Student: How does a nanobody grip a largely helical surface where greasy and aromatic side chains lie among charged ones? The target is an opioid growth factor receptor-related protein from Gammaproteobacteria.

Target sequence: HFWLEHDHKYIQVLFPIDEGTKFNQHAPLVTQADREAFANSEELRIAHLKVLDLLLDFWGLQRDGCEISSLLELSPANHVWLKSHDHNQLRLTRAIRSLYLLGNEQIAANLCDFLVAAARETGMVSDKTVEYWRNALKG

Starting nanobody: QVQLQESGGGLVQPGGSLRLSCAASGSVSDLKLMGWYRQAPGKQREPVAISSFAGFTYYAEPVKGRFTISRDNAQNKVYLQMNSLKPEDTAVYYCWLHQLELDEESWGQGTQVTVSS

A model of the two together, with the target as the first chain:
């Protein structure tokens, strides 16, 4: 039973971003000092990716270097986020944004590209969610 | 395998301050969350403040601006500075640690904080 489904606070402190959320208006915000600290620390960037890998496994995905993939057929049974509405779609948006801000831009871009391609192939994810995923790379 | 030991609770007047400390011993993963929960009489245990391995923090709404969580990763310690205390803050405060890779939570025994005239 994965801890992400039971405690929304975990994603906010593990994948912080530069703006608050409706769920927690005072979630920790990434500052320029945080971006510099992560840019200057391979250890922090690697730890961030280790947490990403735990979440990717839950989402039915895997990472090899900078590449994101699925070993299983794209389906709602294998990928909880492949449906019209799921809280994991917002968590994926947050993960993309946090990776982008904190020094893992290529992995953030590759995650976004995979998700957009999966949405297009399956037709199961709304255009609005795809827009949120793409916008997570902007700024 | 992880043991948590709290200290620093006590009786304080409204508007006063207390500092809670917690030390973790045993085999503690680098990928962890540490923090504080509290339980007032007749209520469910609730989160107060949580800190990630990189120092990003969550604060429950009633304590924002008054409480500050900090940590010493080298010594596996976490602290809670509680300022401007109110009677509503009266509770047993528990140190909490979650090892993410193992998906294991550990809890301290709790320390009483009482805010009363």
């Amino acid at each position: 039973h994965f801890w992400l489904e039971h405690d929304h606070k975990y994603i906010q402190v593990l994948f912080p971003i530069d703006e608050g959320t409706k769920f927690n208006q005072h979630a920790p915000l990434v500052t320029q000092a945080d971006r510099e600290a992560f840019a200057n620390s391979e250890e922090l960037r690697i730890a961030h990716l280790k947490v990403l890998d735990l979440l990717l496994d839950f989402w039915g995905l895997q990472r090899d270097g900078c590449e994101i993939s699925s070993l299983l057929e794209l389906s709602p049974a294998n990928h909880v986020w492949l449906k019209s509405h799921d809280h994991n779609q917002l968590r994926l948006t947050r993960a993309i944004r946090s990776l982008y801000l904190l020094g893992n831009e290529q992995i953030a871009a590759n995650l976004c590209d995979f998700l957009v391609a999966a949405a297009r192939e399956t037709g199961m994810v709304s255009d609005k969610t795809v827009e949120y995923w793409r916008n997570a790379l902007k700024g | 395998q992880v043991q948590l030991q709290e200290s620093g609770g006590g009786l304080v007047q409204p508007g006063g301050s207390l500092r809670l400390s917690c030390a973790a011993s045993g085999s503690v993963s680098d990928l962890k969350l540490m923090g504080w929960y509290r339980q007032a009489p007749g209520k469910q245990r609730e989160p107060v403040a949580i800190s990630s391995f990189a120092g990003f923090t969550y604060y429950a709404e009633p304590v924002k601006g008054r409480f500050t969580i900090s940590r010493d990763n080298a010594q596996n310690k976490v602290y809670l500075q509680m300022n401007s205390l109110k009677p509503e803050d009266t509770a047993v405060y528990y140190c909490w640690l979650h090892q993410l890779e193992l998906d294991e939570e550990s809890w301290g025994q709790g320390t009483q904080v009482t805010v009363s005239s």

Tutor: It has to cover nonpolar surface without crowding it or stranding polar groups away from water. Every structure and binding effect here is a prediction, not a measurement. Numbering runs sequentially along each chain, with no antibody scheme, and each design is compared with the baseline, the best so far.

Student: What does Phe53Trp do in the nanobody's CDR2 loop, where phenylalanine lies against target Leu14, Ala47 and Val51?

Tutor: It underperforms in silico. Tryptophan reaches the same residues and hydrogen bonds form elsewhere, but binder Ser52 and Phe56 lose target Val13. The larger ring may displace the loop.

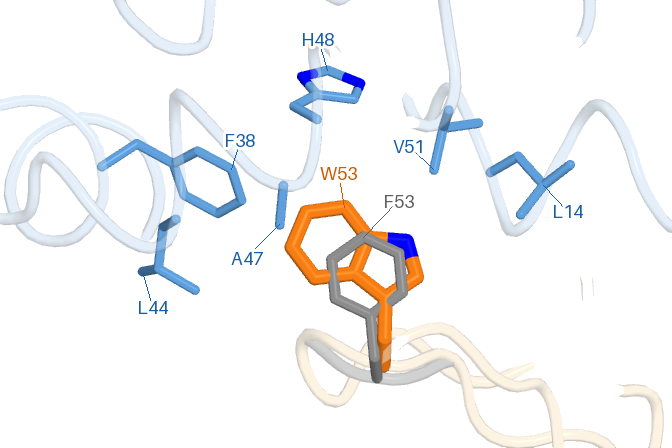
Phe53Trp near target Leu14, Ala47 and Val51, with the old side chain gray, the new one orange and target residues blue. These views use one predicted model apiece and draw its polar contacts as dashes; the description keeps to bonds found in a majority of the models.

Student: What about Leu31Phe, Ala54Glu and Tyr58Phe together? Leu31 in CDR1 touches target Ala47 and Lys50; in CDR2, Ala54 touches target Phe38, and Tyr58 meets target Lys9 and Asn24.

Tutor: Computed binding goes down sharply, and no reliable complex emerges. A charge beside that phenyl ring could be costly, but the combination cannot tell us which swap is responsible.

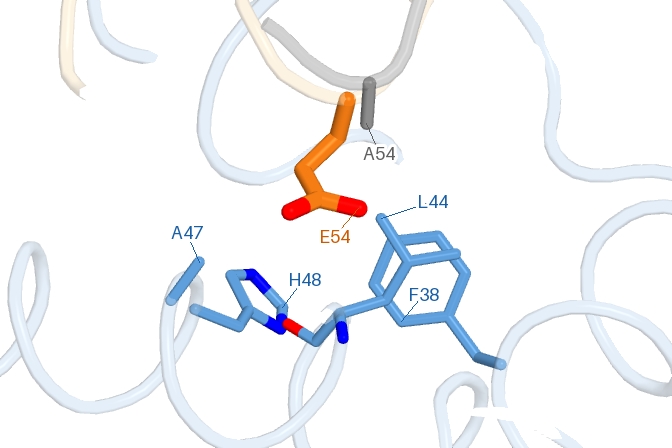
Ala54Glu, overlaid on the baseline pose, near target Phe38, Leu44, Ala47 and His48.

Student: Asp103 in CDR3 rests on target Trp3. How does Asp103Lys fare?

Tutor: It is predicted to impair binding. Lysine only grazes target His1 and Trp3, and binder His98 loses its hold on target Tyr10. Reversing the charge may unsettle CDR3.

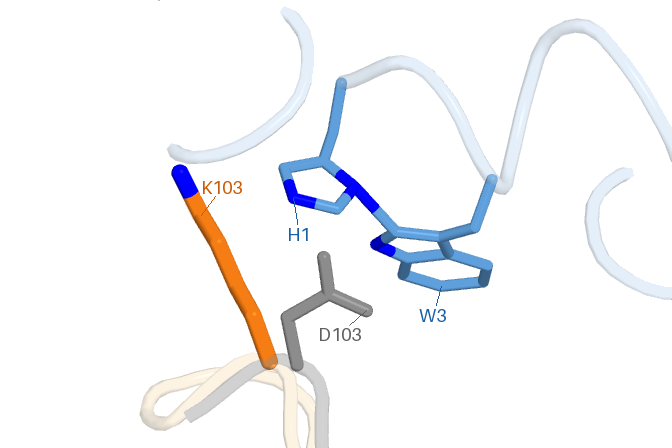
Asp103Lys beside target His1 and Trp3.

Student: And Leu31Phe alone, replacing the leucine against target Ala47 and Lys50?

Tutor: It underperforms badly in silico, with no dependable pose. The rigid ring probably fits poorly against that helix. This swap could account for the triple design's result, though that does not clear the other two.

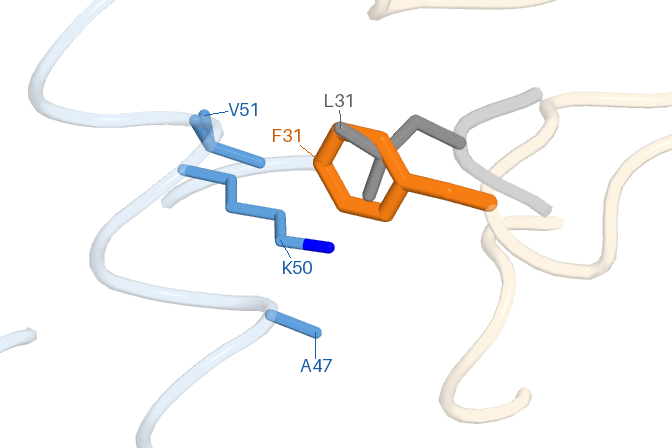
Leu31Phe beside target Ala47, Lys50 and Val51.

Student: Phe56 in CDR2 nestles among target Val13, Pro16, Pro28, Asp34 and Phe38. What happens with Phe56Leu?

Tutor: Computed binding goes down steeply, and the nanobody's placement becomes uncertain. Leucine is hydrophobic too, but presumably cannot span the pocket as a flat ring does.

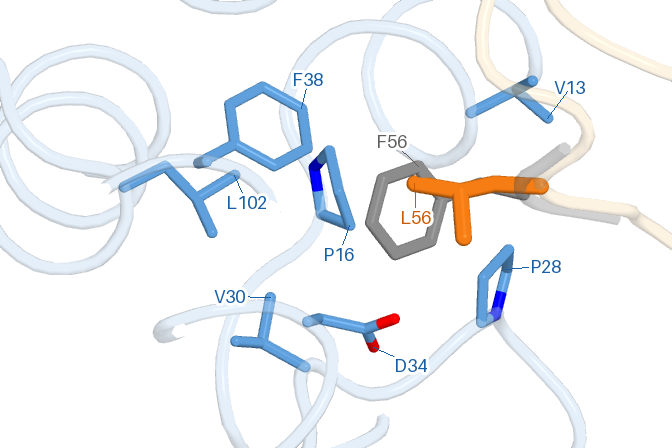
Phe56Leu among target Val13, Pro16, Pro28, Asp34 and Phe38.

Student: Consider Leu33Trp in CDR1, where leucine touches target Tyr10, Val13 and Leu14.

Tutor: That is predicted to impair binding severely. There is no trustworthy pose to inspect, but this central spot likely lacks room for an indole.

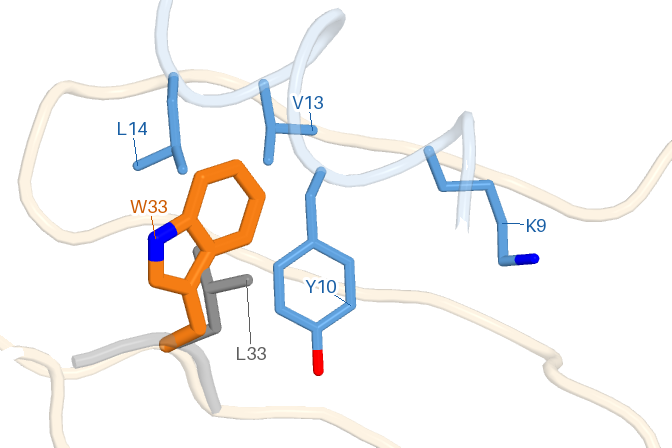
Leu33Trp, overlaid on the baseline pose, near target Tyr10, Val13 and Leu14.

Student: Trp96 in CDR3 leans on target Tyr10. What does Trp96Tyr change?

Tutor: Computed binding stays about level, so the baseline stands. Tyrosine keeps the contact and adds a hydrogen bond to it, while binder Leu33 loses target Val13. A new hydrogen bond may only repay the cost of shedding water.

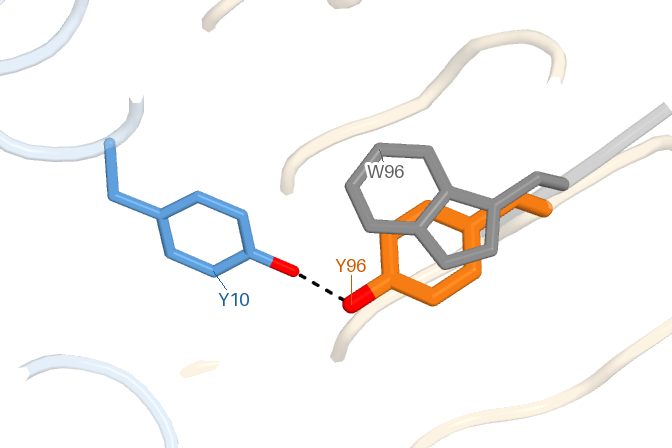
Trp96Tyr beside target Tyr10.

Student: How about Ser52Lys, at the CDR2 serine touching target Val13?

Tutor: It underperforms by a wide margin in silico and yields no convincing complex. A long, charged chain probably cannot fit where serine tucks against the helix.

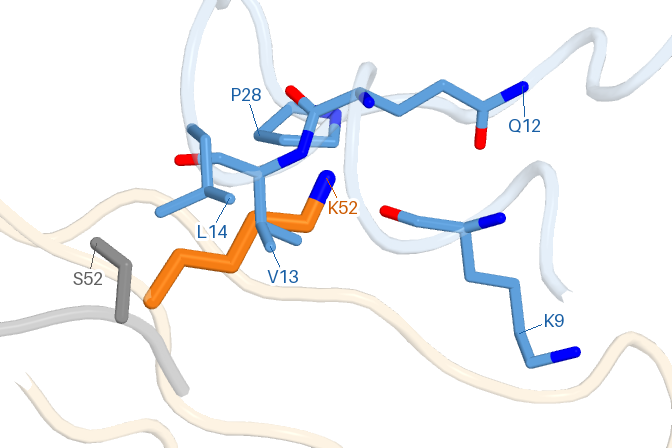
Ser52Lys, overlaid on the baseline pose, near target Gln12, Val13 and Leu14.

Student: And Ala54Phe, where alanine touches target Phe38?

Tutor: Computed binding goes up, and this becomes the baseline. The ring keeps Phe38 and reaches target Ala47 and His48, apparently filling space that a methyl group leaves empty. Binder Ser52 also gains a hydrogen bond to the backbone of target Val13, although binder Phe53 loses target Leu14.

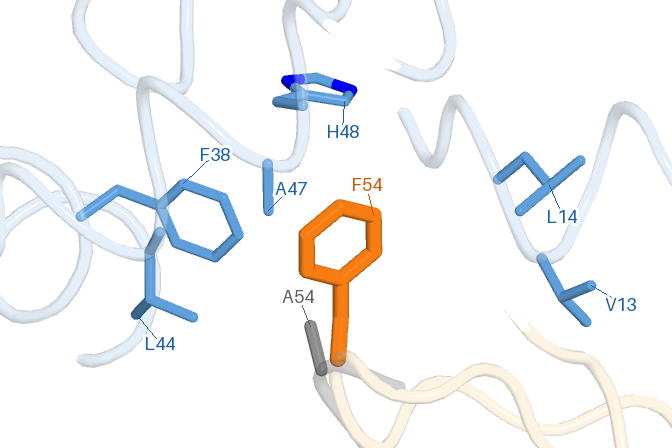
Ala54Phe among target Phe38, Leu44, Ala47 and His48.

Student: Tyr58 now lies against just target Lys9. What comes of Tyr58Trp?

Tutor: The design outperforms the baseline in silico, so the swap is kept. Its partner is still Lys9, and the contacts alone don't explain the gain. A broader ring might better cover lysine's hydrocarbon stem or attract its positive charge.

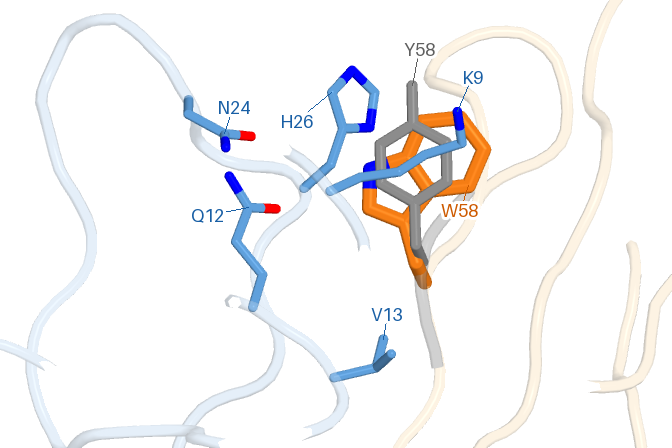
Tyr58Trp near target Lys9, Asn24 and His26.

Student: His98 in CDR3 touches target Trp3 and Tyr10, hydrogen bonding to the tyrosine. What about His98Met?

Tutor: Computed binding hardly moves, and histidine stays. Methionine touches both rings without the hydrogen bond, while binder Glu61 and Lys64 form bonds to target His26. The original bond seems dispensable, or its loss is offset.

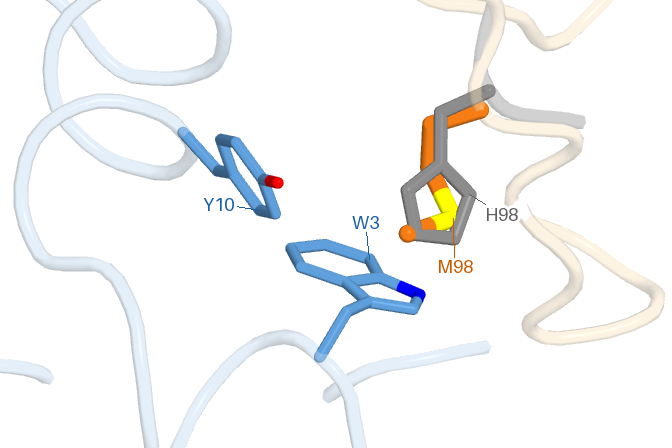
His98Met beside target Trp3 and Tyr10.

Student: With Phe54 and Trp58 in place, how does Phe56Leu fare? The phenylalanine still contacts target Val13, Pro16, Pro28, Asp34 and Phe38.

Tutor: Again it is predicted to impair binding greatly. This time there is a pose, in which leucine retains only the prolines. Binder Ser52 loses its hydrogen bond and binder Phe54 slips off target Ala47, suggesting that the ring steadies the whole loop.

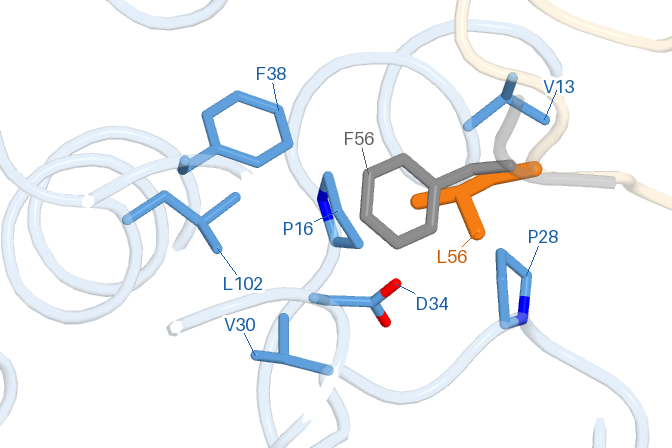
Phe56Leu near target Val13, Pro16, Pro28 and Phe38.

Student: Phe53 now rests on target Ala47 and Val51. What does Phe53Val do?

Tutor: In silico it roughly ties with the baseline and is not adopted. Valine makes no lasting target contact, so the ring at 53 appears to contribute little once Phe54 is present. Touching the target does not make a residue essential.

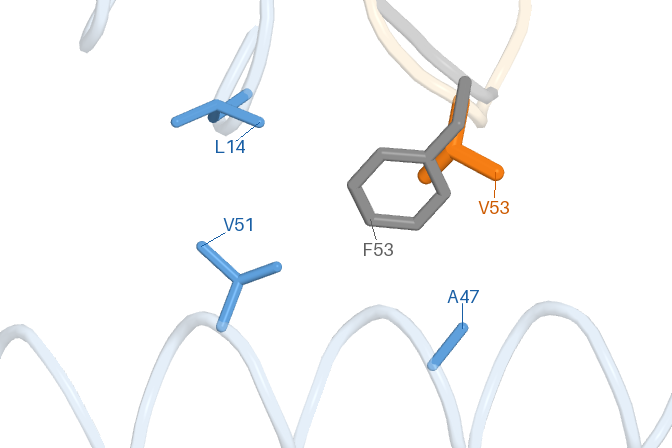
Phe53Val near target Leu14, Ala47 and Val51.

Student: And Phe56Val, in that pocket running from target Val13 and the prolines to Asp34 and Phe38?

Tutor: Computed binding goes down heavily. Valine reaches only target Val13 and Pro16, and binder Ser52 again loses its hydrogen bond. Both smaller side chains seem to leave the pocket underfilled.

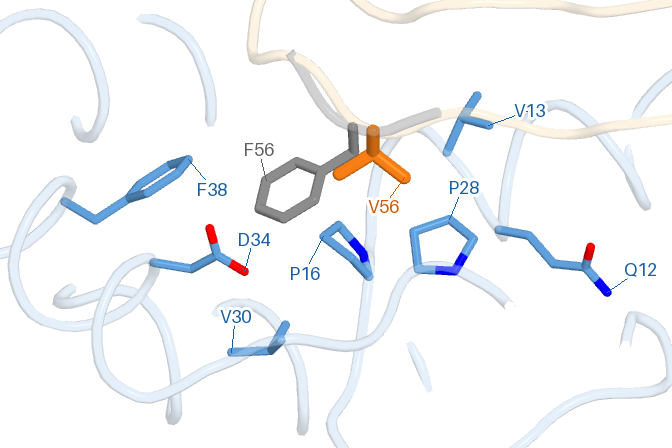
Phe56Val near target Val13, Pro16, Pro28 and Phe38.

Student: What of His98Leu, replacing the histidine that touches target Trp3 and hydrogen bonds to target Tyr10?

Tutor: It is predicted to improve binding and joins the baseline. Leucine contacts both rings without that bond, binder Leu100 shifts from target Tyr10 to Val51, and binder Asp103 reaches target Phe2. Since methionine only ties, greasiness alone is an unlikely explanation; leucine's compact, branched shape may fit better.

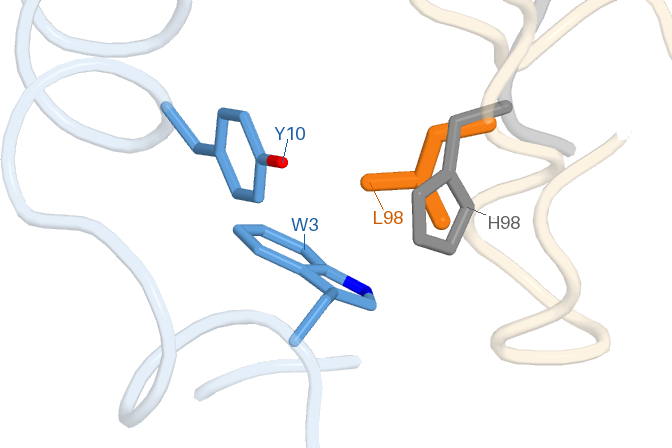
His98Leu beside target Trp3 and Tyr10.

Student: Suppose Lys32Asn, Leu33Ile and Thr57Ala come together. In CDR1, Lys32 has no stable target contact and Leu33 touches target Tyr10, Val13 and Leu14. Thr57 in CDR2 brushes target Val13 and Pro28.

Tutor: The trio outperforms the baseline in silico, and all are carried forward. Asn32 stays clear, Ile33 keeps leucine's partners, and Ala57 remains marginal, now also skimming target His26. Binder Ile50, Ser52 and Phe54 gain target Val13, Leu14 and Leu44, respectively. The loops may settle more snugly, but no single swap can take the credit.

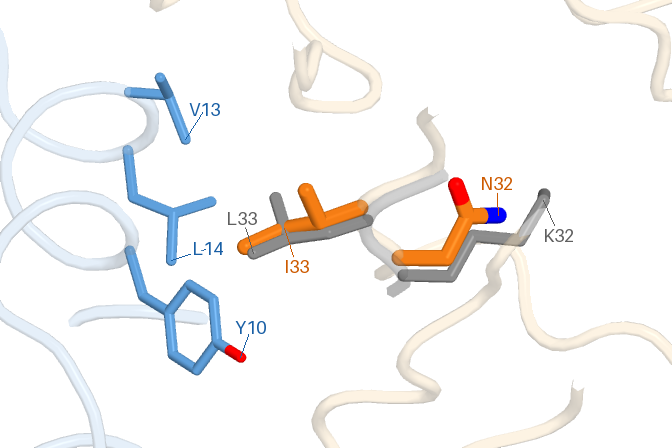
Leu33Ile and Lys32Asn, with target Tyr10, Val13 and Leu14.

Student: Asp103 now touches target Phe2 and Trp3. How does Asp103Met do?

Tutor: Computed binding goes down. Methionine keeps both partners, but binder Leu100 loses its backbone hydrogen bond to target Trp3, and binder Glu101 leaves target Leu54. Given the lysine result too, the short acid may help hold CDR3 in shape.

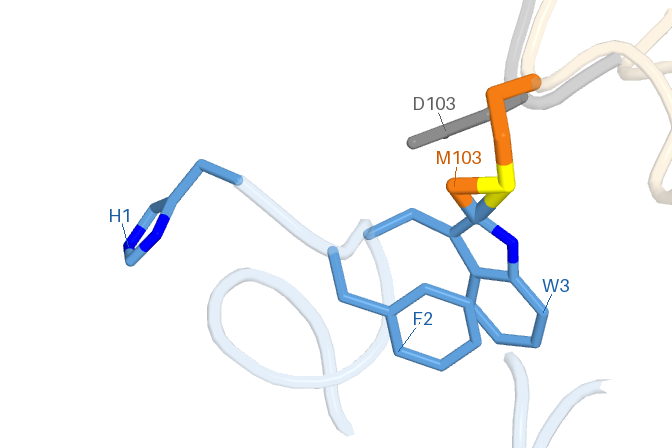
Asp103Met near target His1, Phe2 and Trp3.

Student: Ile50 in CDR2 contacts target Lys9, Tyr10 and Val13. What about Ile50Met?

Tutor: Computed binding is essentially unchanged, and isoleucine remains. Methionine keeps Lys9 and Tyr10 but loses Val13, so this position seems to allow some variation in shape.

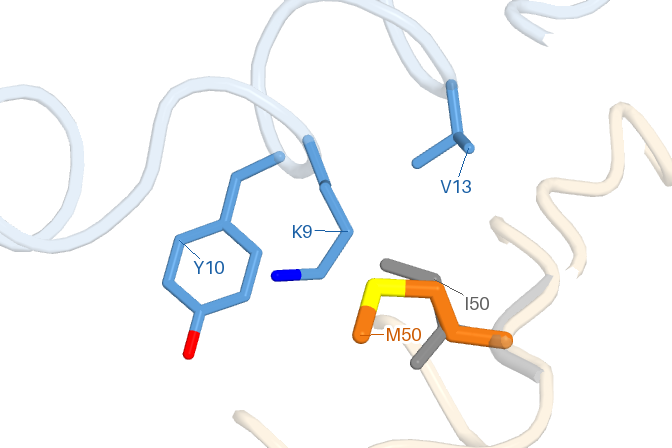
Ile50Met beside target Lys9, Tyr10 and Val13.

Student: Which design comes out best overall?

Tutor: The one carrying Lys32Asn, Leu33Ile, Ala54Phe, Thr57Ala, Tyr58Trp and His98Leu. It far outperforms the starting nanobody in silico, and its interface is modelled with confidence.

Final sequence: QVQLQESGGGLVQPGGSLRLSCAASGSVSDLNIMGWYRQAPGKQREPVAISSFFGFAWYAEPVKGRFTISRDNAQNKVYLQMNSLKPEDTAVYYCWLLQLELDEESWGQGTQVTVSS

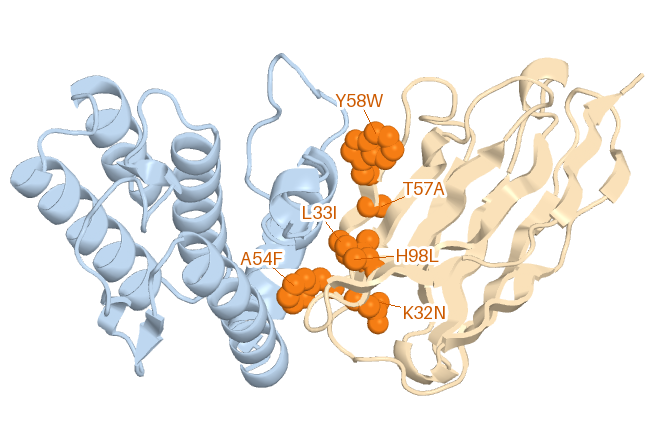
The whole final complex, with the target pale blue, the binder pale orange and side chains that differ from the start as orange spheres.

Student: So what does this target want from a binder?

Tutor: The predictions favor well-fitted nonpolar contact around target Tyr10, Val13 and Leu14, with aromatic rings where there is room. On the binder, that means Phe56 in the proline-lined pocket, Phe54 against target Phe38 and the helix bearing Ala47, and Trp58 beside target Lys9. They also favor leucine at binder position 98 against target Trp3 and Tyr10, leucine or isoleucine at 33, and keeping Leu31, the small Ser52 and Asp103.

Binder positions 50, 53 and 96 look more forgiving, accepting methionine, valine and tyrosine, respectively. The predictions argue against shrinking Phe56, putting bulky rings at 31 or 33, enlarging 53 to tryptophan, placing lysine at 52, or trading Asp103 for lysine or methionine.